Target, an alkyl hydroperoxide reductase subunit C/thiol-specific antioxidant domain-containing protein from Bacteroidota: MFPLRKIFFFTGIFIAGVCHSAMGQSSLDSVQLKTVKGKLVSYSAVTGGSQLLLICFWSVNSDASIDELNALNTQYAKYKKPLPFTLLGICIDEGNLVSRMRPTALQNNWVFDVYADIDGGLQKQLHFTQPPQAFIVQKGQVVFEQSGFSPGSESYLLSKIQMLAAGRK

Starting design, a 67-residue minibinder: NSKEEEIKILEKIMEILLDEMEEVAQKIVKERSKKNPDKEKIKKLTKELEELIALYDEALIKKAELQ

Predicted complex (target, then binder):
Amino acid sequence: MFPLRKIFFFTGIFIAGVCHSAMGQSSLDSVQLKTVKGKLVSYSAVTGGSQLLLICFWSVNSDASIDELNALNTQYAKYKKPLPFTLLGICIDEGNLVSRMRPTALQNNWVFDVYADIDGGLQKQLHFTQPPQAFIVQKGQVVFEQSGFSPGSESYLLSKIQMLAAGRK
Amino acid sequence: NSKEEEIKILEKIMEILLDEMEEVAQKIVKERSKKNPDKEKIKKLTKELEELIALYDEALIKKAELQ
Repeated sequence: MFPLRKIFFFTGIFIAGVCHSAMGQSSLDSVQLKTVKGKLVSYSAVTGGSQLLLICFWSVNSDASIDELNALNTQYAKYKKPLPFTLLGICIDEGNLVSRMRPTALQNNWVFDVYADIDGGLQKQLHFTQPPQAFIVQKGQVVFEQSGFSPGSESYLLSKIQMLAAGRK
Repeated sequence: NSKEEEIKILEKIMEILLDEMEEVAQKIVKERSKKNPDKEKIKKLTKELEELIALYDEALIKKAELQ
């Protein structure tokens, strides 16, 4: 019987098994998102070239998710280029509510990019039900996730991703 | 038919309003980044942005009523 854990490493062909954190990651690349101008773009086109991502899911009807992004924005707006990581706000709203995505981001002075998960493709592949939901993605793999928001939880997300940006795991 | 034409007009208005919102929002961010931000200027720009958002929301509501 194969070990329950599938491990692979790139010194060999498939000897280094895909770790469980990479399950579902290869299926994210083709997920279609919508830009603030209403254009379809793939997840891989949005995230290509980014080694470290903080992806936060939000809704125009979720005050907690907007509060989380506002708290993150306060710190993110202080970073100098080159940015230590990419912050993305993924809106889960559908239909006419998606039209509120850009006005909401502008009203809150968000300095990070937002996209809509129009078919729920990211939500399905990442297996969460409600915003706020955050994921840290390093080299295409989810390495941390946090559900919900309470005051101070944004500092924990920032601490985690800053450690990863400094080369720690 | 007439509804489709009105929807297209509303969508164009919404696009124009989004572009204006972006311009105002950029001015707010720029002013806040200054060493000595002009608080009165930020207040005026914030009110202008709120007015643009209200016009956008009005257009969005009218569009939804036609669909």

The site was a helical stretch of the target bearing Asn96, Ser99, Arg100, Arg102, Pro103, Leu106 and Gln107, followed by loop residues Asn109 and Val111. The binder laid two helices against it. All structures and binding effects here, however plausible, were computed rather than measured.

Every substitution was made in the binder, on the best design so far, called the template.

## Leu49→Ile

Leu49, on the binder's second helix, grazed the target's Leu106 and Gln107. Honestly, Leu49→Ile looked like a wash in the prediction. Isoleucine packed against Leu106, but trading one hydrophobic isomer for the other apparently mattered little, and the template kept its leucine.

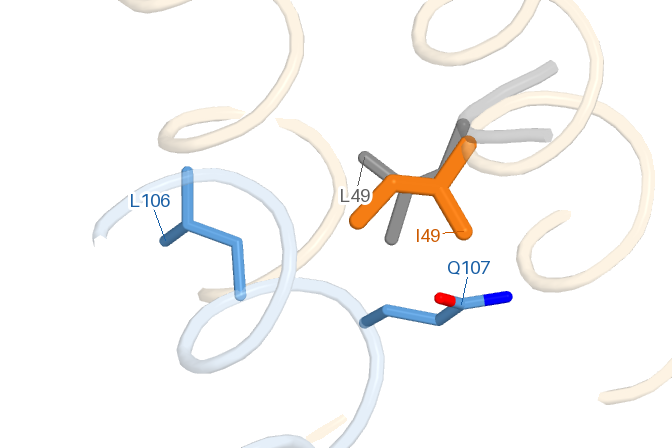
Leu49→Ile beside target Leu106 and Gln107, with the old side chain gray, the new one orange and target residues blue. Only one of the repeated predictions is pictured each time, with dashes for its possible hydrogen bonds; only those that persist from model to model count as bonds in the text.

## Ile53→Glu and Tyr56→Glu

On the second helix, Ile53 rested on the target's Gln107, while Tyr56 packed against Ser99 and Pro103 and hydrogen-bonded to the Ser99 backbone. Relative to the template, the pair made a far poorer predicted binder. No reliable pose emerged. Burying carboxylates in place of nonpolar surface was probably costly, though the blame could not be divided.

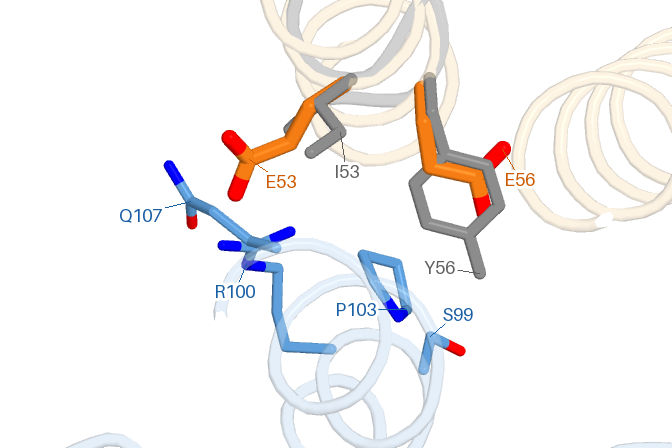
Ile53→Glu and Tyr56→Glu overlaid on the template's pose, with target Ser99, Arg100, Pro103 and Gln107.

## Met14→Thr

Met14, on the first helix, only brushed the target's Ser99. The bottom line on Met14→Thr was poorer predicted binding. Threonine made no lasting contact. Binder Ile53 picked up Pro103, but Leu18 and Met21 lost it, and Ala25 lost Leu106. Methionine may have supported the first helix's seating, since its own contact seemed too slight to explain this.

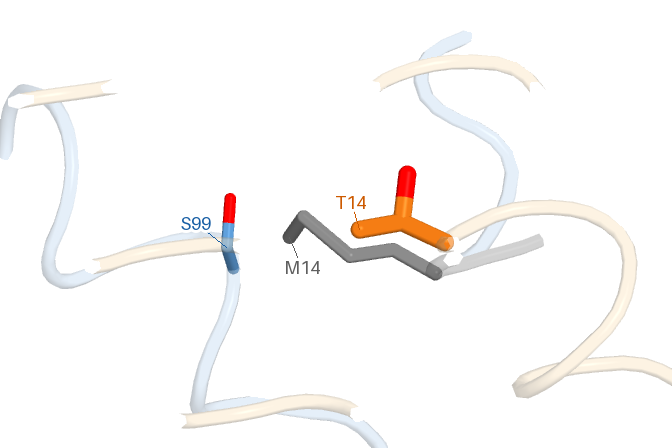
Met14→Thr near target Ser99.

## Tyr56→Leu

Here the tyrosine lying over the target's Ser99 and Pro103 was replaced on its own. The Tyr56→Leu variant lost a great deal of predicted affinity. It could not be placed with confidence, suggesting that hydrophobicity alone did not replace the ring, its hydroxyl, or both.

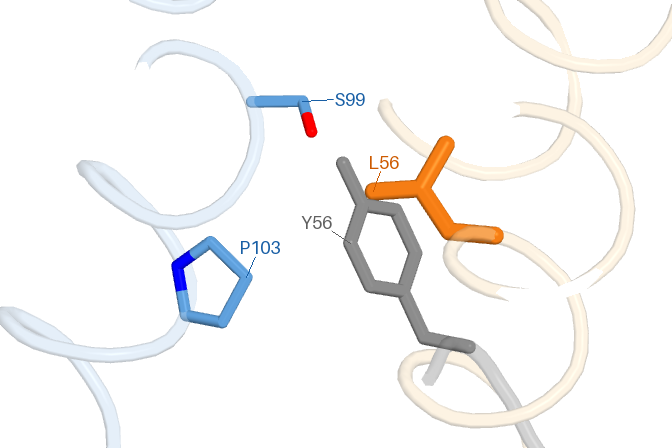
Tyr56→Leu with target Ser99 and Pro103.

## Glu22→Met and Tyr56→Ser

Glu22, on the first helix, formed a salt bridge with the target's Arg102 and packed against it and Leu106; Tyr56 covered Ser99 and Pro103. Honestly, this double mutant looked like a big step backward in the model. It had no dependable pose. A charge partner and a ring had gone together, and either loss might have sufficed.

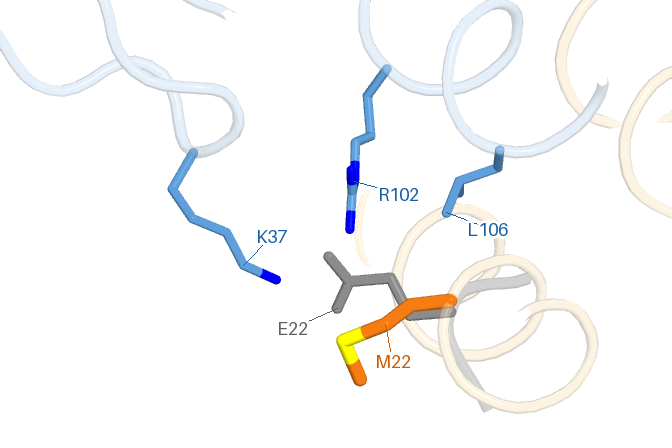
Glu22→Met overlaid on the template's pose, with target Lys37, Arg102 and Leu106.

## Met14→Ile and Glu22→Val

Met14 skimmed the target's Ser99, and Glu22 met Arg102 and Leu106. Relative to the template, these substitutions made a much poorer binder by prediction. The docking became uncertain. Valine could not form the salt bridge, and two new β-branched residues may have weakened the first helix, but neither substitution was isolated.

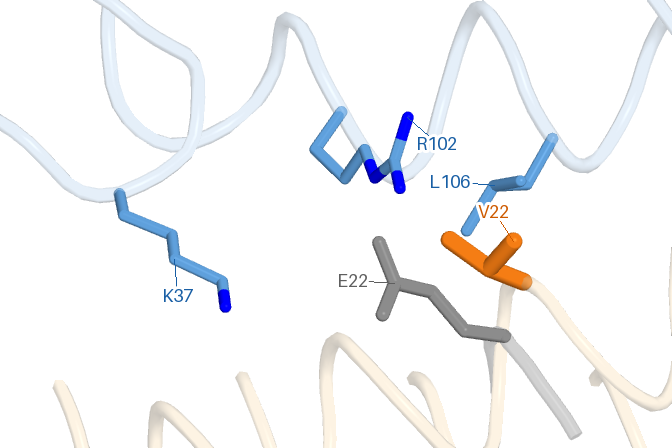
Glu22→Val with target Lys37, Arg102 and Leu106.

## Tyr56→Phe

This substitution removed only the hydroxyl through which Tyr56 bonded to the target's Ser99 backbone. The bottom line on Tyr56→Phe was essentially unchanged predicted binding. Phenylalanine still packed against Ser99 and Pro103, so the ring seemed to matter more than the hydrogen bond. The template retained tyrosine.

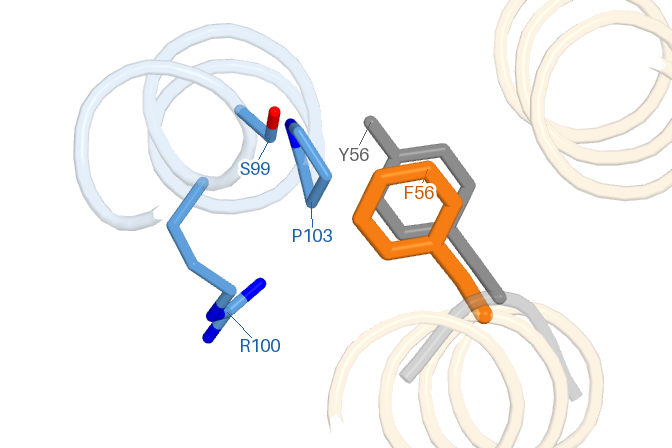
Tyr56→Phe with target Ser99, Arg100 and Pro103.

## Tyr56→Met

The ring on the target's Ser99 and Pro103 was next exchanged for a flexible chain. The Tyr56→Met variant suffered a large drop in computed affinity. No convincing pose was found. Together with leucine and phenylalanine, this argued for a flat aromatic face, a natural partner for a proline ring.

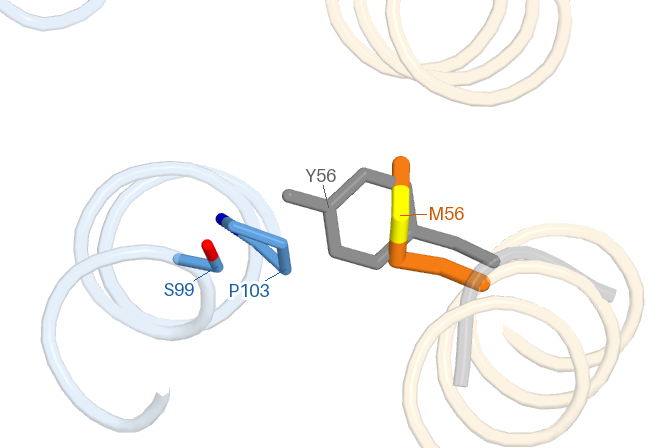
Tyr56→Met overlaid on the template's pose, with target Ser99 and Pro103.

## Asp57→Met

Asp57, on the second helix, lay against the target's Arg100 and formed a salt bridge with it. Honestly, Asp57→Met looked like a step backward in the prediction. The binder docked differently, with methionine on the target's Tyr79 and Gln162. The charge pair had probably helped specify the original pose.

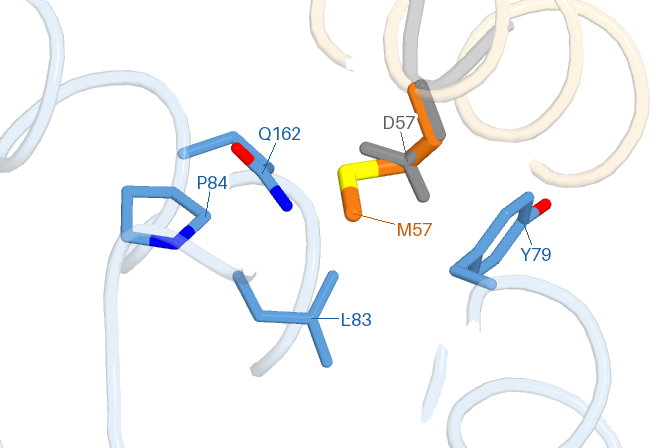
Asp57→Met with the template overlaid on the variant's pose, beside target Tyr79, Leu83, Pro84 and Gln162.

## Arg32→His

Arg32, on the first helix, hydrogen-bonded to Asn109 in the target's loop. Relative to the template, Arg32→His made a far weaker predicted binder. The model gave no trustworthy placement. Histidine is shorter and mostly neutral and may not have reached Asn109, although that bond alone hardly explained so large an effect.

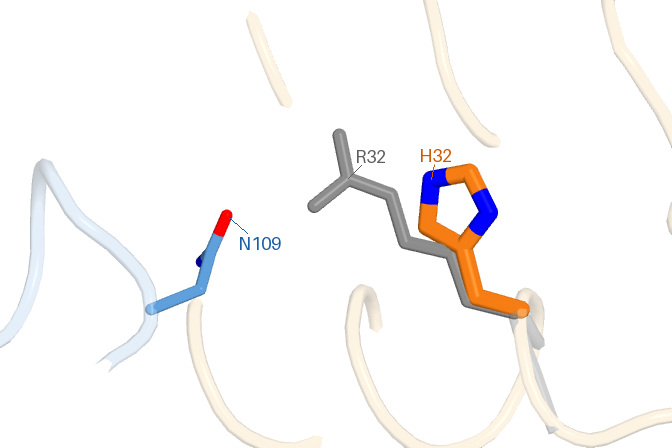
Arg32→His overlaid on the template's pose, with target Asn109.

## Asp57→Pro

This variant again replaced the aspartate paired with the target's Arg100. The bottom line on Asp57→Pro was much poorer computed binding. No pose was well defined. Besides removing the charge, proline probably disrupted the second helix, which would explain why it fared worse than methionine.

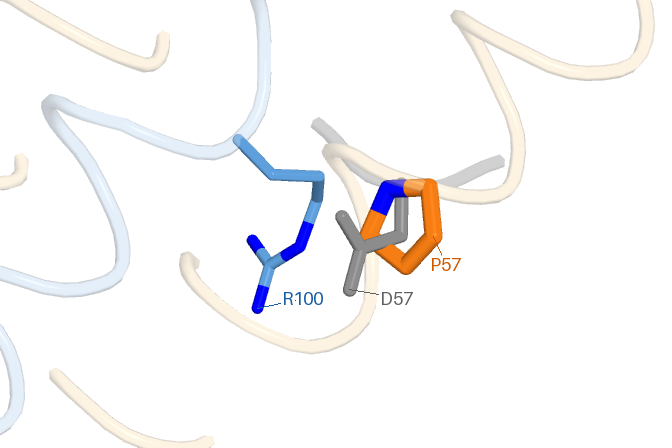
Asp57→Pro overlaid on the template's pose, with target Arg100.

## Ile53→Val

Ile53, which packed against the target's Gln107, was shortened by one carbon. The Ile53→Val variant gained predicted affinity and became the template. Valine kept the same partner, so the contacts did not explain the gain; perhaps a smaller side chain let the helix settle more comfortably.

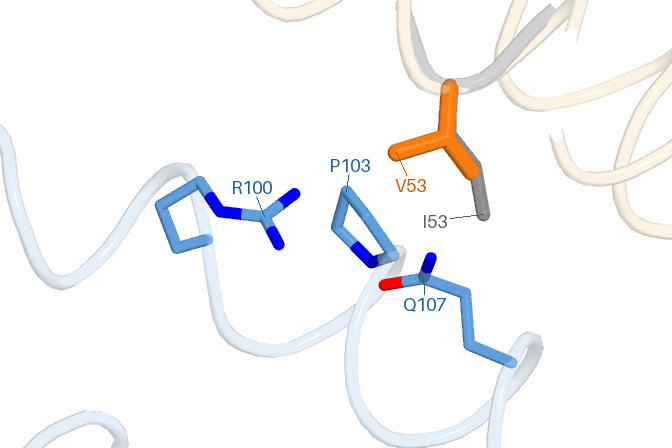
Ile53→Val with target Arg100, Pro103 and Gln107.

## Leu18→Trp

Leu18, on the first helix, sat against the target's Arg102 and Pro103. Honestly, Leu18→Trp looked like a major setback in the model. The complex had no credible arrangement. The indole was probably too bulky for this spot against the target helix.

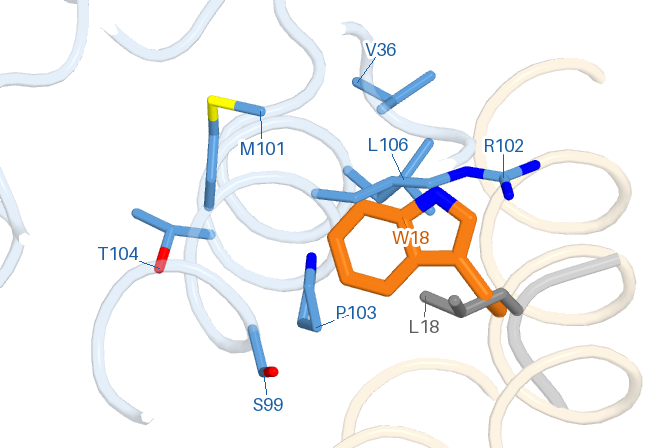
Leu18→Trp overlaid on the template's pose, with target residues including Ser99, Arg102, Pro103 and Leu106.

## Leu60→Asn

Leu60, on the second helix, packed against the target's Ser99 and Arg100. Relative to the template, Leu60→Asn made a poorer predicted binder. Asparagine only grazed Asn96 and Ser99, and binder Arg32 lost its hydrogen bond to Asn109. A small polar group presumably could not match leucine's fit against the arginine's aliphatic stem.

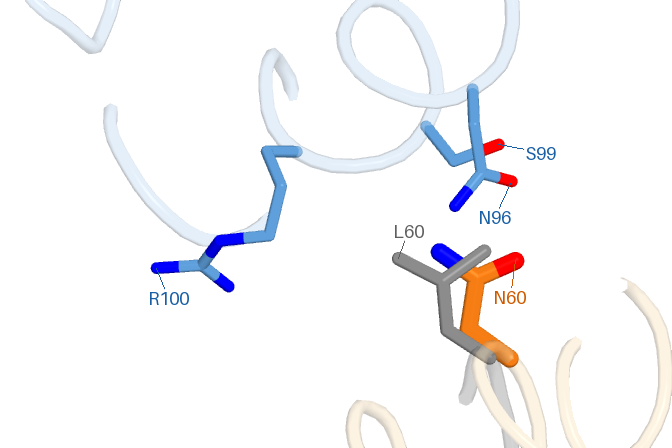
Leu60→Asn with target Asn96, Ser99 and Arg100.

## Val29→Ile and Ala64→Val

Val29, on the first helix, rested on the target's Asn109 and Val111, while Ala64, on the second, scarcely reached Asn96. The bottom line on the pair was improved predicted binding, and both entered the template. Ile29 kept the same partners, and Val64 now packed against Asn96. Slightly larger hydrophobic groups may have filled out the ends of the interface, but neither could be credited alone.

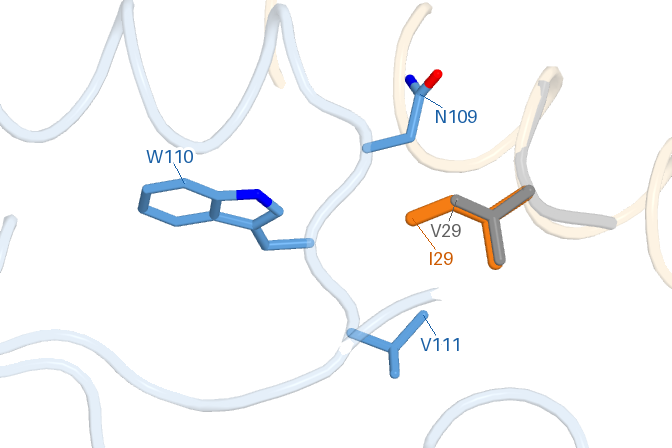
Val29→Ile with target Asn109, Trp110 and Val111.

## Leu60→Phe

The leucine on the target's Ser99 and Arg100 was now enlarged. The Leu60→Phe variant lost much of its predicted affinity. The pose shifted, putting phenylalanine on target Gly95 and Asn96. Binder Leu18 left Arg102 and Pro103 for Lys37 and Ser99, Asp19 packed against Lys37, and Ile29 lost Asn109. The ring apparently did not fit where leucine had, displacing both helices.

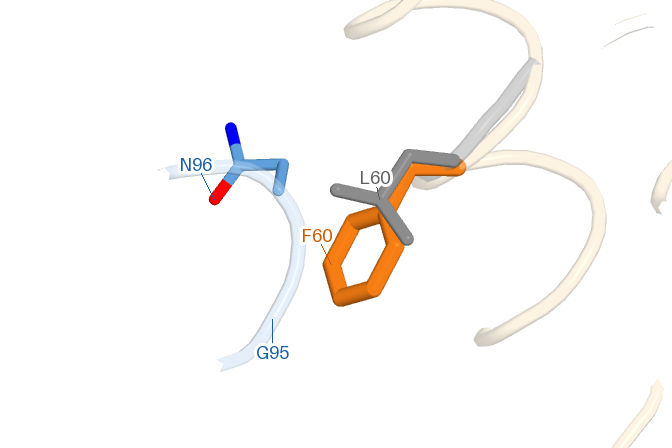
Leu60→Phe with the template overlaid on the variant's pose, beside target Gly95 and Asn96.

## Ile29→Glu and Tyr56→Leu

Ile29 lay on the target's Asn109 and Val111, and Tyr56 packed against Pro103 while bonding to the Ser99 backbone. Honestly, this mutant looked like a long step backward computationally. Its pose was unresolved. Tyr56→Leu had been very damaging alone, so little could be inferred about glutamate at 29.

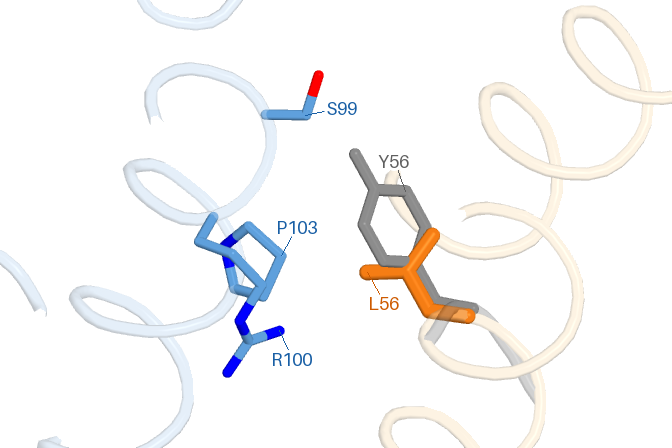
Tyr56→Leu overlaid on the template's pose, with target Ser99, Arg100 and Pro103.

## Val53→Leu

Val53 packed against the target's Gln107. Relative to the template, Val53→Leu made a poorer binder in the prediction. Leucine still met Gln107, but binder Asp57 no longer packed against Arg100. As with isoleucine, the extra bulk may have held the helix slightly off the target.

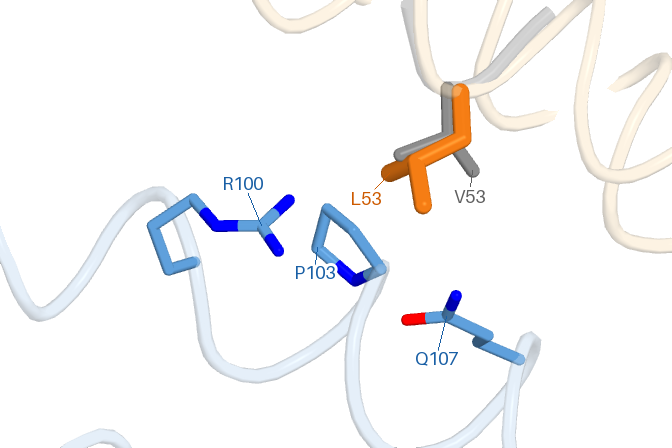
Val53→Leu with target Arg100, Pro103 and Gln107.

## Ala25→Ser

Ala25, on the first helix, sat against the target's Leu106. The bottom line on Ala25→Ser was better predicted binding, and it became the template. Serine hydrogen-bonded to the Leu106 backbone and to Asn109. Binder Met21 regained Leu106 and Ile28 packed against Asn109, while Arg32 lost its bond there. A small hydroxyl seemed well suited to the polar groups where the target helix gave way to loop.

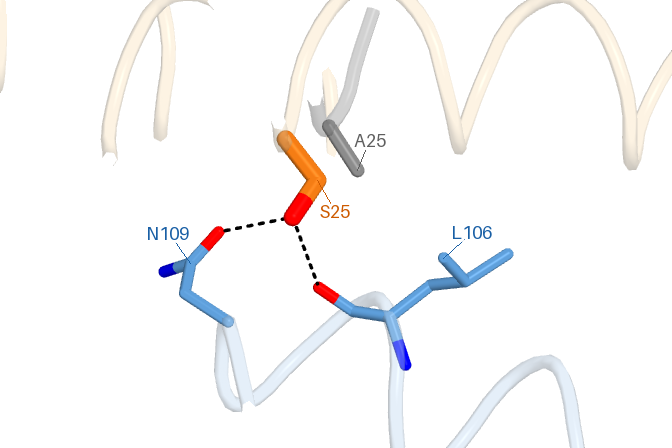
Ala25→Ser with target Leu106 and Asn109.

## What the target wanted

The best design overall: NSKEEEIKILEKIMEILLDEMEEVSQKIIKERSKKNPDKEKIKKLTKELEELVALYDEALIKKVELQ

It carried Ala25→Ser, Val29→Ile, Ile53→Val and Ala64→Val, and was predicted to bind far better than the start, through a confidently modelled interface.

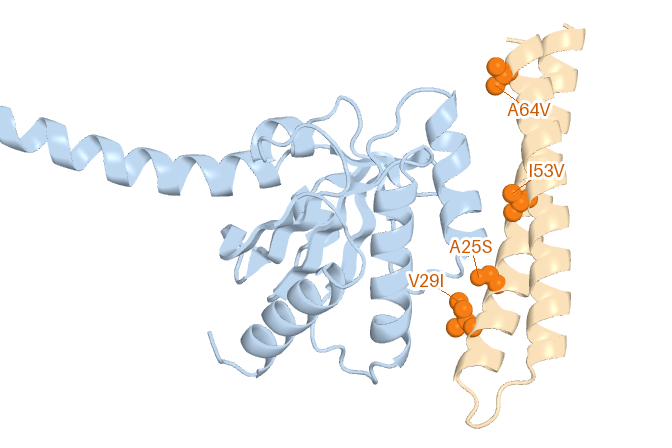
The final complex, with the target pale blue, the binder pale orange and side chains that differ from the start as orange spheres.

The predictions favored a closely fitted hydrophobic center: an aromatic ring at binder position 56 over target Pro103, leucine at 18 on Arg102 and Pro103, leucine at 60 on Ser99 and Arg100, and a small valine at 53 against Gln107. Binder Met21 added packing on Pro103 and Leu106, while position 49 accepted leucine or isoleucine.

Around that center, they favored acids facing the target's arginines, Asp57 for Arg100 and Glu22 for Arg102, though Glu22 was never changed alone. Serine suited binder position 25, bonding to Leu106 and Asn109. At the ends, Ile29 on the target loop and Val64 on Asn96 were favored as a pair.

The predictions disfavored losing the ring at 56, adding bulk at 18, 53 or 60, putting asparagine at 60, and replacing the acid at 57, especially with proline. Threonine at 14 and histidine at 32 also fared poorly, even though neither Met14 nor Arg32 was among the final design's main contacts.